# Two binder helices against a relaxase domain from Wielerella bovis

## The sequences and the site

Target, a relaxase/mobilization nuclease domain-containing protein from Wielerella bovis: MIVKFFKSNRNPIQQAFNYLLNERMENQTAEIIFGDADFSTLLAQQTQGVAYFSGCLSFKETPDMIRPSDQHQIIQEFMSAIIPDEHIRNQTNWTWIRHTDKNRLELNFVLNTQFLQPIGNMKKYNFFCQQHMHTIDAFQDYIDAKFNCTSWKEAPPNLQKTKFENSLTKTFNS

Starting binder, a minibinder of 67 residues: MKFLDFLNLREKGIFLQIVIEIYKILKELLKEAKEKGYDDAVEIIKEMLEIIADMIRETMQALNKDQ

The two are predicted to dock like this:
Amino acid sequence: MIVKFFKSNRNPIQQAFNYLLNERMENQTAEIIFGDADFSTLLAQQTQGVAYFSGCLSFKETPDMIRPSDQHQIIQEFMSAIIPDEHIRNQTNWTWIRHTDKNRLELNFVLNTQFLQPIGNMKKYNFFCQQHMHTIDAFQDYIDAKFNCTSWKEAPPNLQKTKFENSLTKTFNS
Amino acid sequence: MKFLDFLNLREKGIFLQIVIEIYKILKELLKEAKEKGYDDAVEIIKEMLEIIADMIRETMQALNKDQ
Repeated sequence: MIVKFFKSNRNPIQQAFNYLLNERMENQTAEIIFGDADFSTLLAQQTQGVAYFSGCLSFKETPDMIRPSDQHQIIQEFMSAIIPDEHIRNQTNWTWIRHTDKNRLELNFVLNTQFLQPIGNMKKYNFFCQQHMHTIDAFQDYIDAKFNCTSWKEAPPNLQKTKFENSLTKTFNS
Repeated sequence: MKFLDFLNLREKGIFLQIVIEIYKILKELLKEAKEKGYDDAVEIIKEMLEIIADMIRETMQALNKDQ
């Protein structure tokens, strides 16, 4: 399993959801499994500056090889790994979207930067990719060992390249 | 909503939590009404969601201004 972060978070959040949902919902290859896209959009519209982060957990396994309960646990463990402080994490808003159109599991996320309520003087979650690189590496190894998933770190998957996905690999491979 | 002017920062935060939970409940009810084909209920729930969304926007704007 490999974690990817999308560079396109400067686009309106509606473009992210159009990519993640609208085109795939017609083919029944996308499903919201956690959160609400309309609410994430409402929250992003109230947010000054960078309104959201997005990315995916990309597996070599097909969706049926990983139990729904294990997928949920992987999601919860990812959110805890990225935001270890429960008080901060409880004020964050996530939307998780499962993709199955590539005949393998992808777990996509949209994380709002605006907190549901301010935490002291902090109004927004500040996500620094460089600080999370070690956490992401450890998380990938941990999930692969615990859930018997294939490691993609040494041989990254050939993802179907879209305009949206192409901006991702340049940002996080530096 | 004029009553927000009478709320302190903590009270606005509690109110925001309440309207967000109502929003989530209404989204679940909307999904069920659509699946069952209850067209009149779908329209009523959509109207309620617009009102609750406006309450969320106004309360968040008030919280952001009180910084």

The site on the target combined a helical stretch, running from D38 through F39, L42 and L43 to Q46, with nearby loops that contributed D36 and the segment from Q114 to K123. It was a mixed surface: acidic at D36 and D38, greasy at F39, L42, L43 and L116, and polar at Q46 and Q117.

The starting binder met it with helix 2 and helix 3. On helix 2, I20 and Y23 lay against the target's F39, K27 formed salt bridges with D36 and D38, and the backbone of G13 hydrogen-bonded to Q117. On helix 3, I56 and R57 covered L42, R57 also touched Q46, M60 sat on L43, and Q61 hydrogen-bonded to Q46. Near the binder's C-terminus, N64 and Q67 met K123.

Every structure and effect described here was computed, not measured: likely, perhaps, but unverified. Each mutant was compared with the best design so far, called the baseline.

## Helix 2 against D36 and F39

Consider Y23→V with K27→N, which was predicted to worsen binding severely. In the baseline, the binder's Y23 packed on the target's F39, while K27 paired with D36 and D38. With both replaced, the model no longer settled on a trustworthy placement, so there were no new contacts to read. Asparagine carries no charge to offer two aspartates, and valine has no aromatic ring to lay on F39; either loss may have contributed, and the pair cannot be separated. The baseline was unchanged.

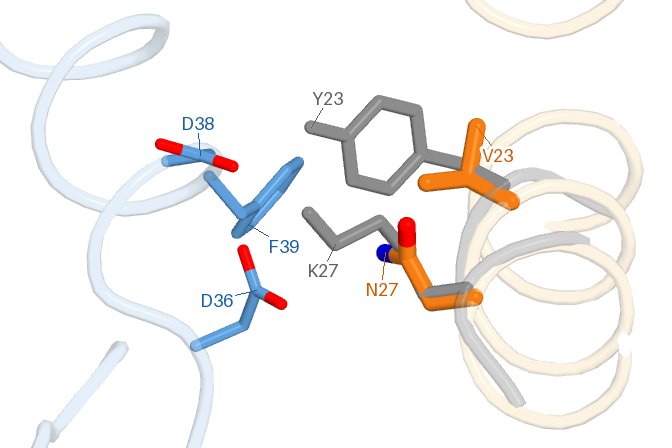
Close-up of Y23→V and K27→N laid onto the earlier design's pose, with the old side chains gray, the new ones orange and the target's D36, D38 and F39 blue. Throughout, dashed lines are the polar contacts of just the one model drawn; only those that persist from model to model count as bonds in the text.

As far as binding the target goes, K24→F was predicted to be beneficial. K24, on the binder's helix 2, had made no steady contact with the target. The phenylalanine packed on D36 and F39, and neighboring Y23 gained a hydrogen bond to D36, while Q17 gave up its packing on Q117. The likely reason is that an aromatic side chain added greasy surface beside F39 where the lysine had contributed nothing lasting. This replacement was carried forward, and the design containing F24 became the baseline.

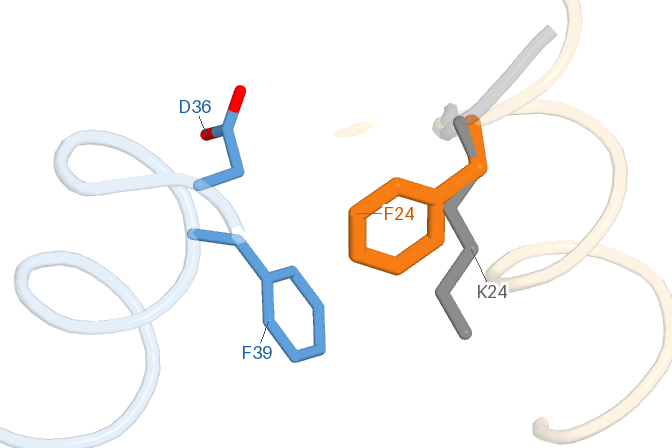
Close-up of K24→F with the target's D36 and F39.

## Both helices, from D36 to K123

F24→I with N64→E, against the target: predicted unfavorable. The binder's F24 had been packing on D36 and F39, and the isoleucine held neither steadily. At the far end of helix 3, N64 had hydrogen-bonded through its backbone to K123; the glutamate made only glancing contact with Q48 and K123. M60 picked up packing on Q114, but Y23 lost its bond to D36. Isoleucine is smaller than phenylalanine and lacks its ring, which may explain the lost contact at 24, though the share owed to N64→E is unknown. The baseline stayed put.

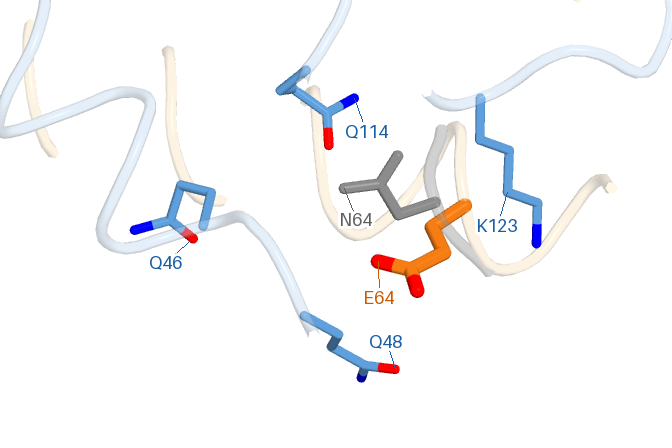
Close-up of N64→E with the target's Q46, Q48, Q114 and K123.

K27→R with R57→Q, when placed in the baseline, was predicted to shift binding unfavorably. The contacts at these two positions barely changed. R27 kept both salt bridges, to D36 and D38, and packed on both aspartates rather than D36 alone. Q57, on helix 3, still covered L42 and Q46 as the arginine had. The one recorded loss was Y23's hydrogen bond to D36. Glutamine does remove a positive charge from position 57, which may matter, but the contacts show no partner for that charge and do not settle the question. The baseline was kept.

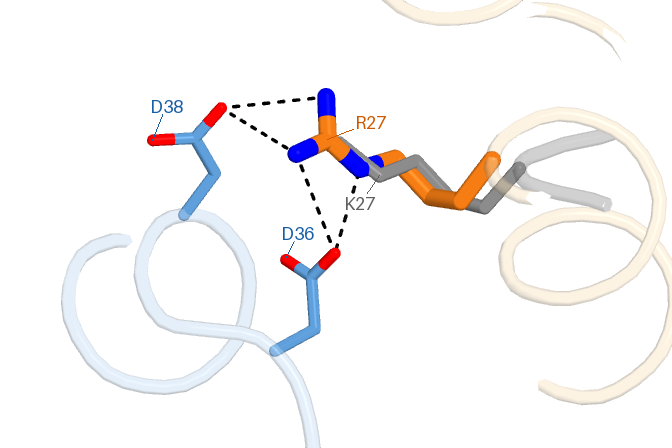
Close-up of K27→R, from the mutant that also carried R57→Q, with the target's D36 and D38.

If the binder underwent K27→R and R57→E, its complex with the target was predicted to form far less readily. R27 again preserved the salt bridges to D36 and D38, and its packing on D36. At position 57, the glutamate hydrogen-bonded to Q46 and packed on it, but no longer covered L42. So a new polar bond came with a heavy predicted penalty. Reversing the charge at 57 is a plausible cause, since the contacts at 27 were intact, but the two replacements were made together. Neither was carried forward.

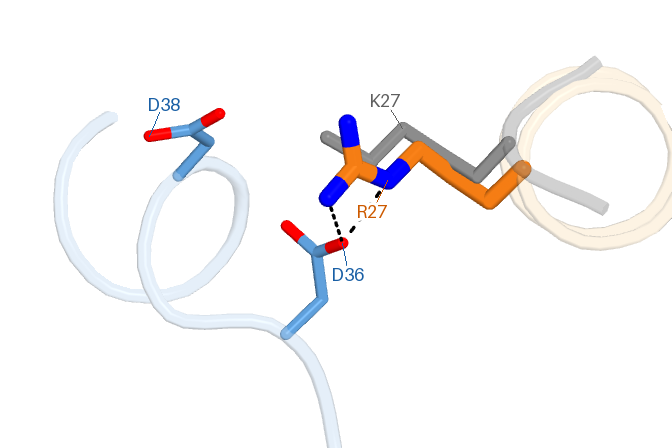
Close-up of K27→R, from the mutant that also carried R57→E, with the target's D36 and D38.

The Q17→H and R57→Y mutations together compromised predicted affinity for the target. On helix 2, both Q17 and the histidine that replaced it only brushed Q117. On helix 3, the tyrosine packed on L42 and Q46, just as R57 had. The contacts therefore do not explain the decline. One possibility is that tyrosine, although large enough to cover the same patch, could not replace arginine's positive charge. The baseline remained the design with F24.

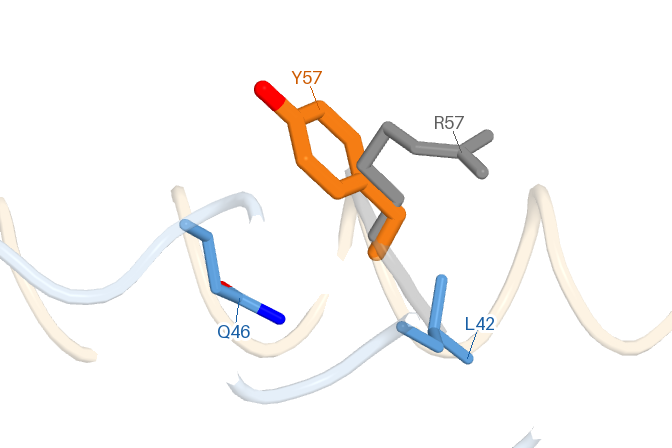
Close-up of R57→Y with the target's L42 and Q46.

## Helix 2 from Q117 back to D36

Consider L16→P, a single replacement, which was predicted to worsen binding severely. L16 had touched L116 and Q117 only lightly, and the proline kept just a faint contact with Q117. Elsewhere, I20 gained packing on L116 and N64 gained packing on Q48, while Y23 lost its bond to D36. So large a predicted drop is hard to trace to such a minor contact. More likely, proline, a poor fit within a helix, disturbed the segment that also carries I20, Y23, F24 and K27. The baseline was unaltered.

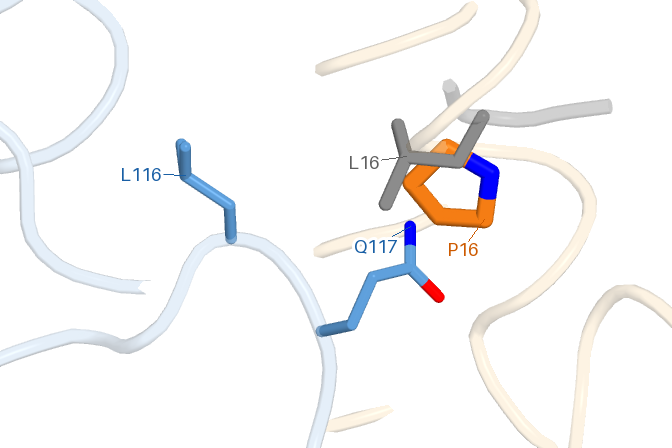
Close-up of L16→P with the target's L116 and Q117.

As far as binding the target goes, G13→P with Y23→S was predicted to be strongly detrimental. G13 had contributed a backbone hydrogen bond to Q117. Y23 had been busier: it packed on F39, and its side chain hydrogen-bonded to D36 and to the backbone of F39. With both replaced, the model gave no reliable placement. Serine is too small to cover F39 as tyrosine does, and proline is again awkward in a helix; which did more harm cannot be told. The mutant was dropped.

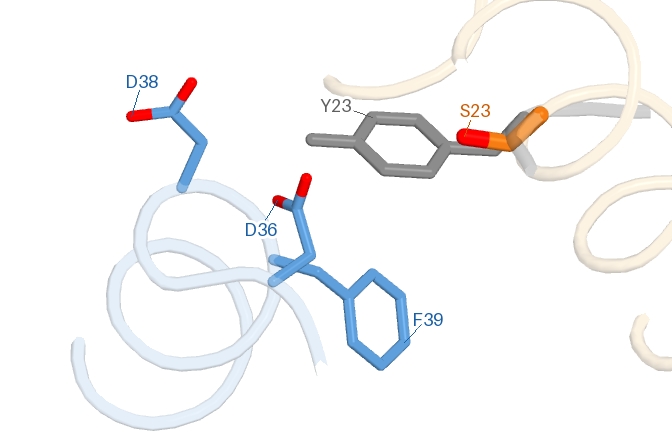
Close-up of Y23→S laid onto the earlier design's pose, with the target's D36, D38 and F39.

K27→R with R57→M, against the target: predicted unfavorable. R27 held its salt bridges to D36 and D38 and packed on both. M57 still covered L42 and Q46. There were even additions, with L16 reaching Q117, M60 reaching L116 and N64 packing on K123, against the loss of Y23's bond to D36. On contacts alone this mutant might have looked healthy. Methionine fills space but carries no charge, so the missing positive charge at 57 is again a candidate, not a demonstrated cause. The baseline did not move.

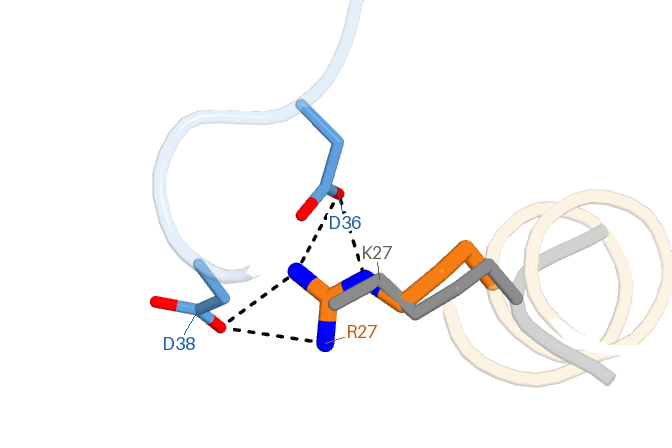
Close-up of K27→R, from the mutant that also carried R57→M, with the target's D36 and D38.

## Helix 3 and the loop from L116 to K123

Q17→R with M60→I, when placed in the baseline, was predicted to shift binding favorably. R17 spread light contacts over N90, Q91, L116 and Q117, where the glutamine had only brushed Q117. I60 packed on Q46 instead of L43. I20 also gained L116, and L63 gained P118. Two hydrogen bonds disappeared, from the backbone of G13 to Q117 and from Y23 to D36, so neither seems indispensable. Arginine's longer side chain may account for the wider reach at 17, but the improvement belongs to the pair. Both replacements were carried forward, joining F24 in the new baseline.

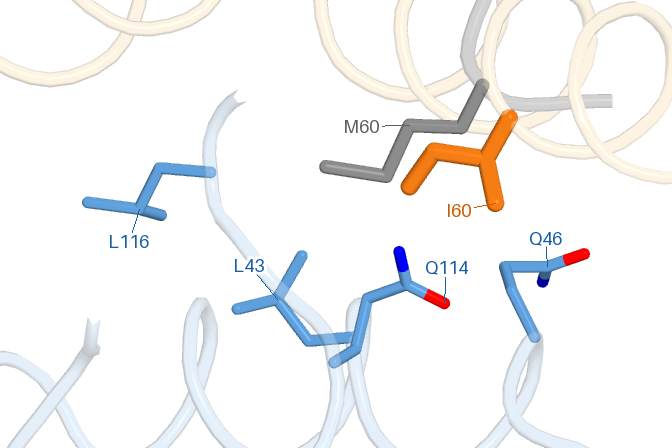
Close-up of M60→I with the target's L43, Q46, Q114 and L116.

If the binder underwent D5→K, its complex with the target was predicted to form about as readily. Position 5 lies on helix 1, and neither the aspartate nor the lysine made steady contact with the target. Even a full reversal of charge seems to matter little there, probably because the position is away from the interface. The baseline was retained.

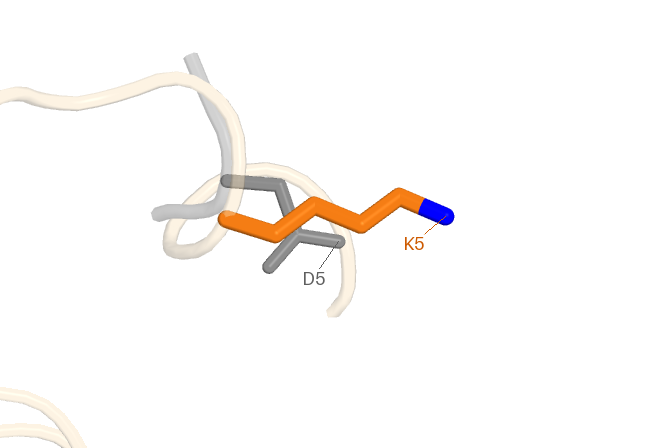
Close-up of D5→K, where no target residue is close enough to be drawn.

The L63→M mutation largely spared predicted affinity for the target. L63, on helix 3, packed on P118; M63 did the same and added a backbone hydrogen bond to K123, while R17 gained packing on Q117. Leucine and methionine are both greasy and similar in size, which fits the small effect. The extra contacts brought no clear predicted gain, and L63 stayed in the baseline.

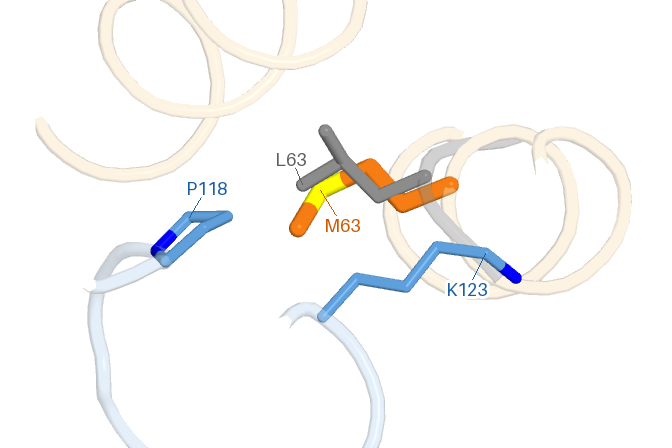
Close-up of L63→M with the target's P118 and K123.

Consider R57→K with L63→I, which was predicted to leave binding about where it was. K57 kept the arginine's packing on L42 and Q46, along with its positive charge. I63 moved from P118 to N121 and M122. Around them, L9 of helix 1 gained G120 and N121, and R17's side chain hydrogen-bonded to the backbone of Q117. In exchange, I20 lost L116, N64 lost its side-chain bond to the backbone of Q46, and Q67 lost K123. These gains and losses may roughly have cancelled. The baseline stood.

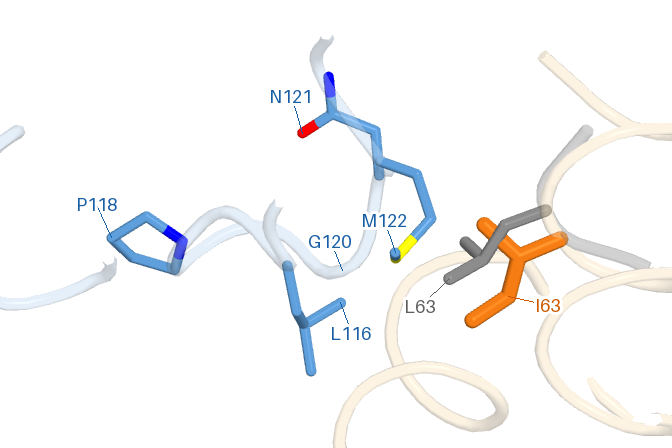
Close-up of L63→I, from the mutant that also carried R57→K, with the target's L116, P118, G120, N121 and M122.

As far as binding the target goes, K27→R with L63→I was predicted to be roughly neutral. R27 kept the salt bridges to D36 and D38 and added packing on D38. I63 stayed on P118, reached K123 and formed a backbone hydrogen bond to it, and R17 packed on Q117. Both replacements conserved character, charge for charge and grease for grease, which probably explains the small effect. Neither was adopted.

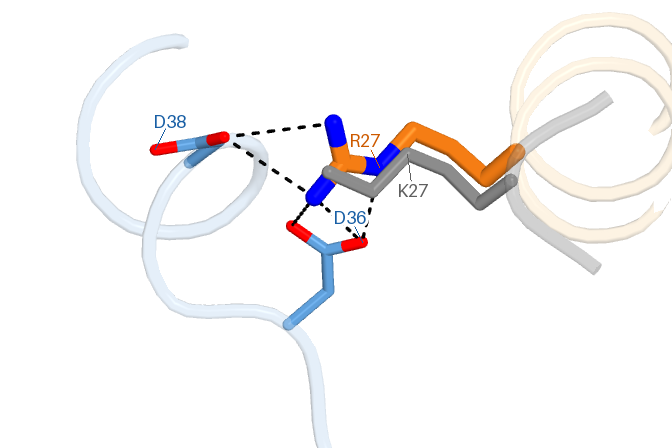
Close-up of K27→R, from the mutant that also carried L63→I, with the target's D36 and D38.

K27→R with I56→N, against the target: strongly unfavorable, by prediction. K27 had been paired with D36 and D38, and I56 had packed on L42 from helix 3. Afterward the model offered no dependable placement for either new residue. Asparagine is polar and a poor match for greasy L42, so I56→N is the likelier culprit, especially as arginine at 27 had just been tolerated alongside L63→I. That remains an inference. The baseline was preserved.

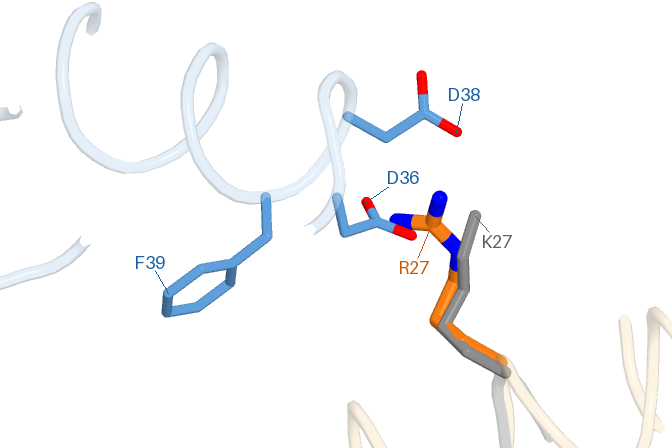
Close-up of K27→R, from the mutant that also carried I56→N, laid onto the earlier design's pose with the target's D36, D38 and F39.

Q61→Y, when placed in the baseline, was predicted to shift binding unfavorably. Q61, on helix 3, had hydrogen-bonded to the target's Q46. The tyrosine merely grazed that residue, and the bond was gone. Its bulky ring was probably a poorer partner for a polar glutamine than the original amide. Q61 was kept.

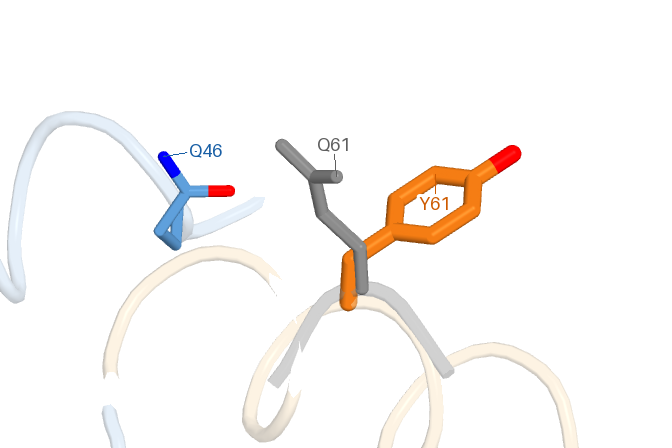
Close-up of Q61→Y with the target's Q46.

The best design overall was therefore the baseline carrying K24→F, Q17→R and M60→I, predicted to bind far better than the starting binder.

Best design: MKFLDFLNLREKGIFLRIVIEIYFILKELLKEAKEKGYDDAVEIIKEMLEIIADMIRETIQALNKDQ

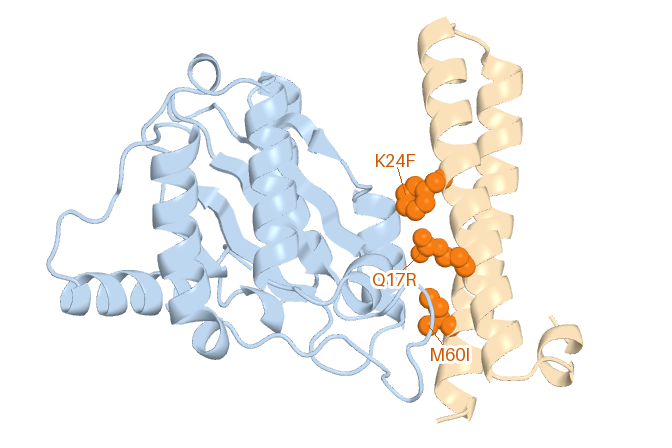
The whole final complex, with the target pale blue, the binder pale orange and the side chains that differ from the start shown as orange spheres.

## What this target wants from a binder

The predictions favor an aromatic, greasy cover over F39. Phenylalanine at 24 helped on its own, and isoleucine there was part of a weaker pair. Y23 belongs to the same patch: valine and serine each appeared in severely weakened pairs, though its hydrogen bond to D36 seems dispensable.

Beside that patch, D36 and D38 call for a positive charge at 27. Arginine kept the salt bridges wherever the model gave a confident placement, and was tolerated in one pair, but never showed an advantage over lysine. The uncharged asparagine appeared only in a severely weakened pair.

On helix 3, the predictions favor a greasy residue at 56 facing L42, and a positive charge at 57. Lysine at 57 was tolerated in a pair, whereas glutamine, glutamate, tyrosine and methionine all sat in weaker ones, for reasons the contacts leave open. Q61 suits Q46 better than tyrosine does. Position 63, near P118, accepts leucine, methionine or isoleucine with little predicted change. Arginine at 17 and isoleucine at 60 are favored together, with their separate shares unknown.

The clearest thing to avoid is proline at 16, in the middle of the helix that carries much of the interface; proline at 13 is also suspect. Finally, extra contacts are not a reliable guide by themselves: several mutants gained them without any predicted improvement.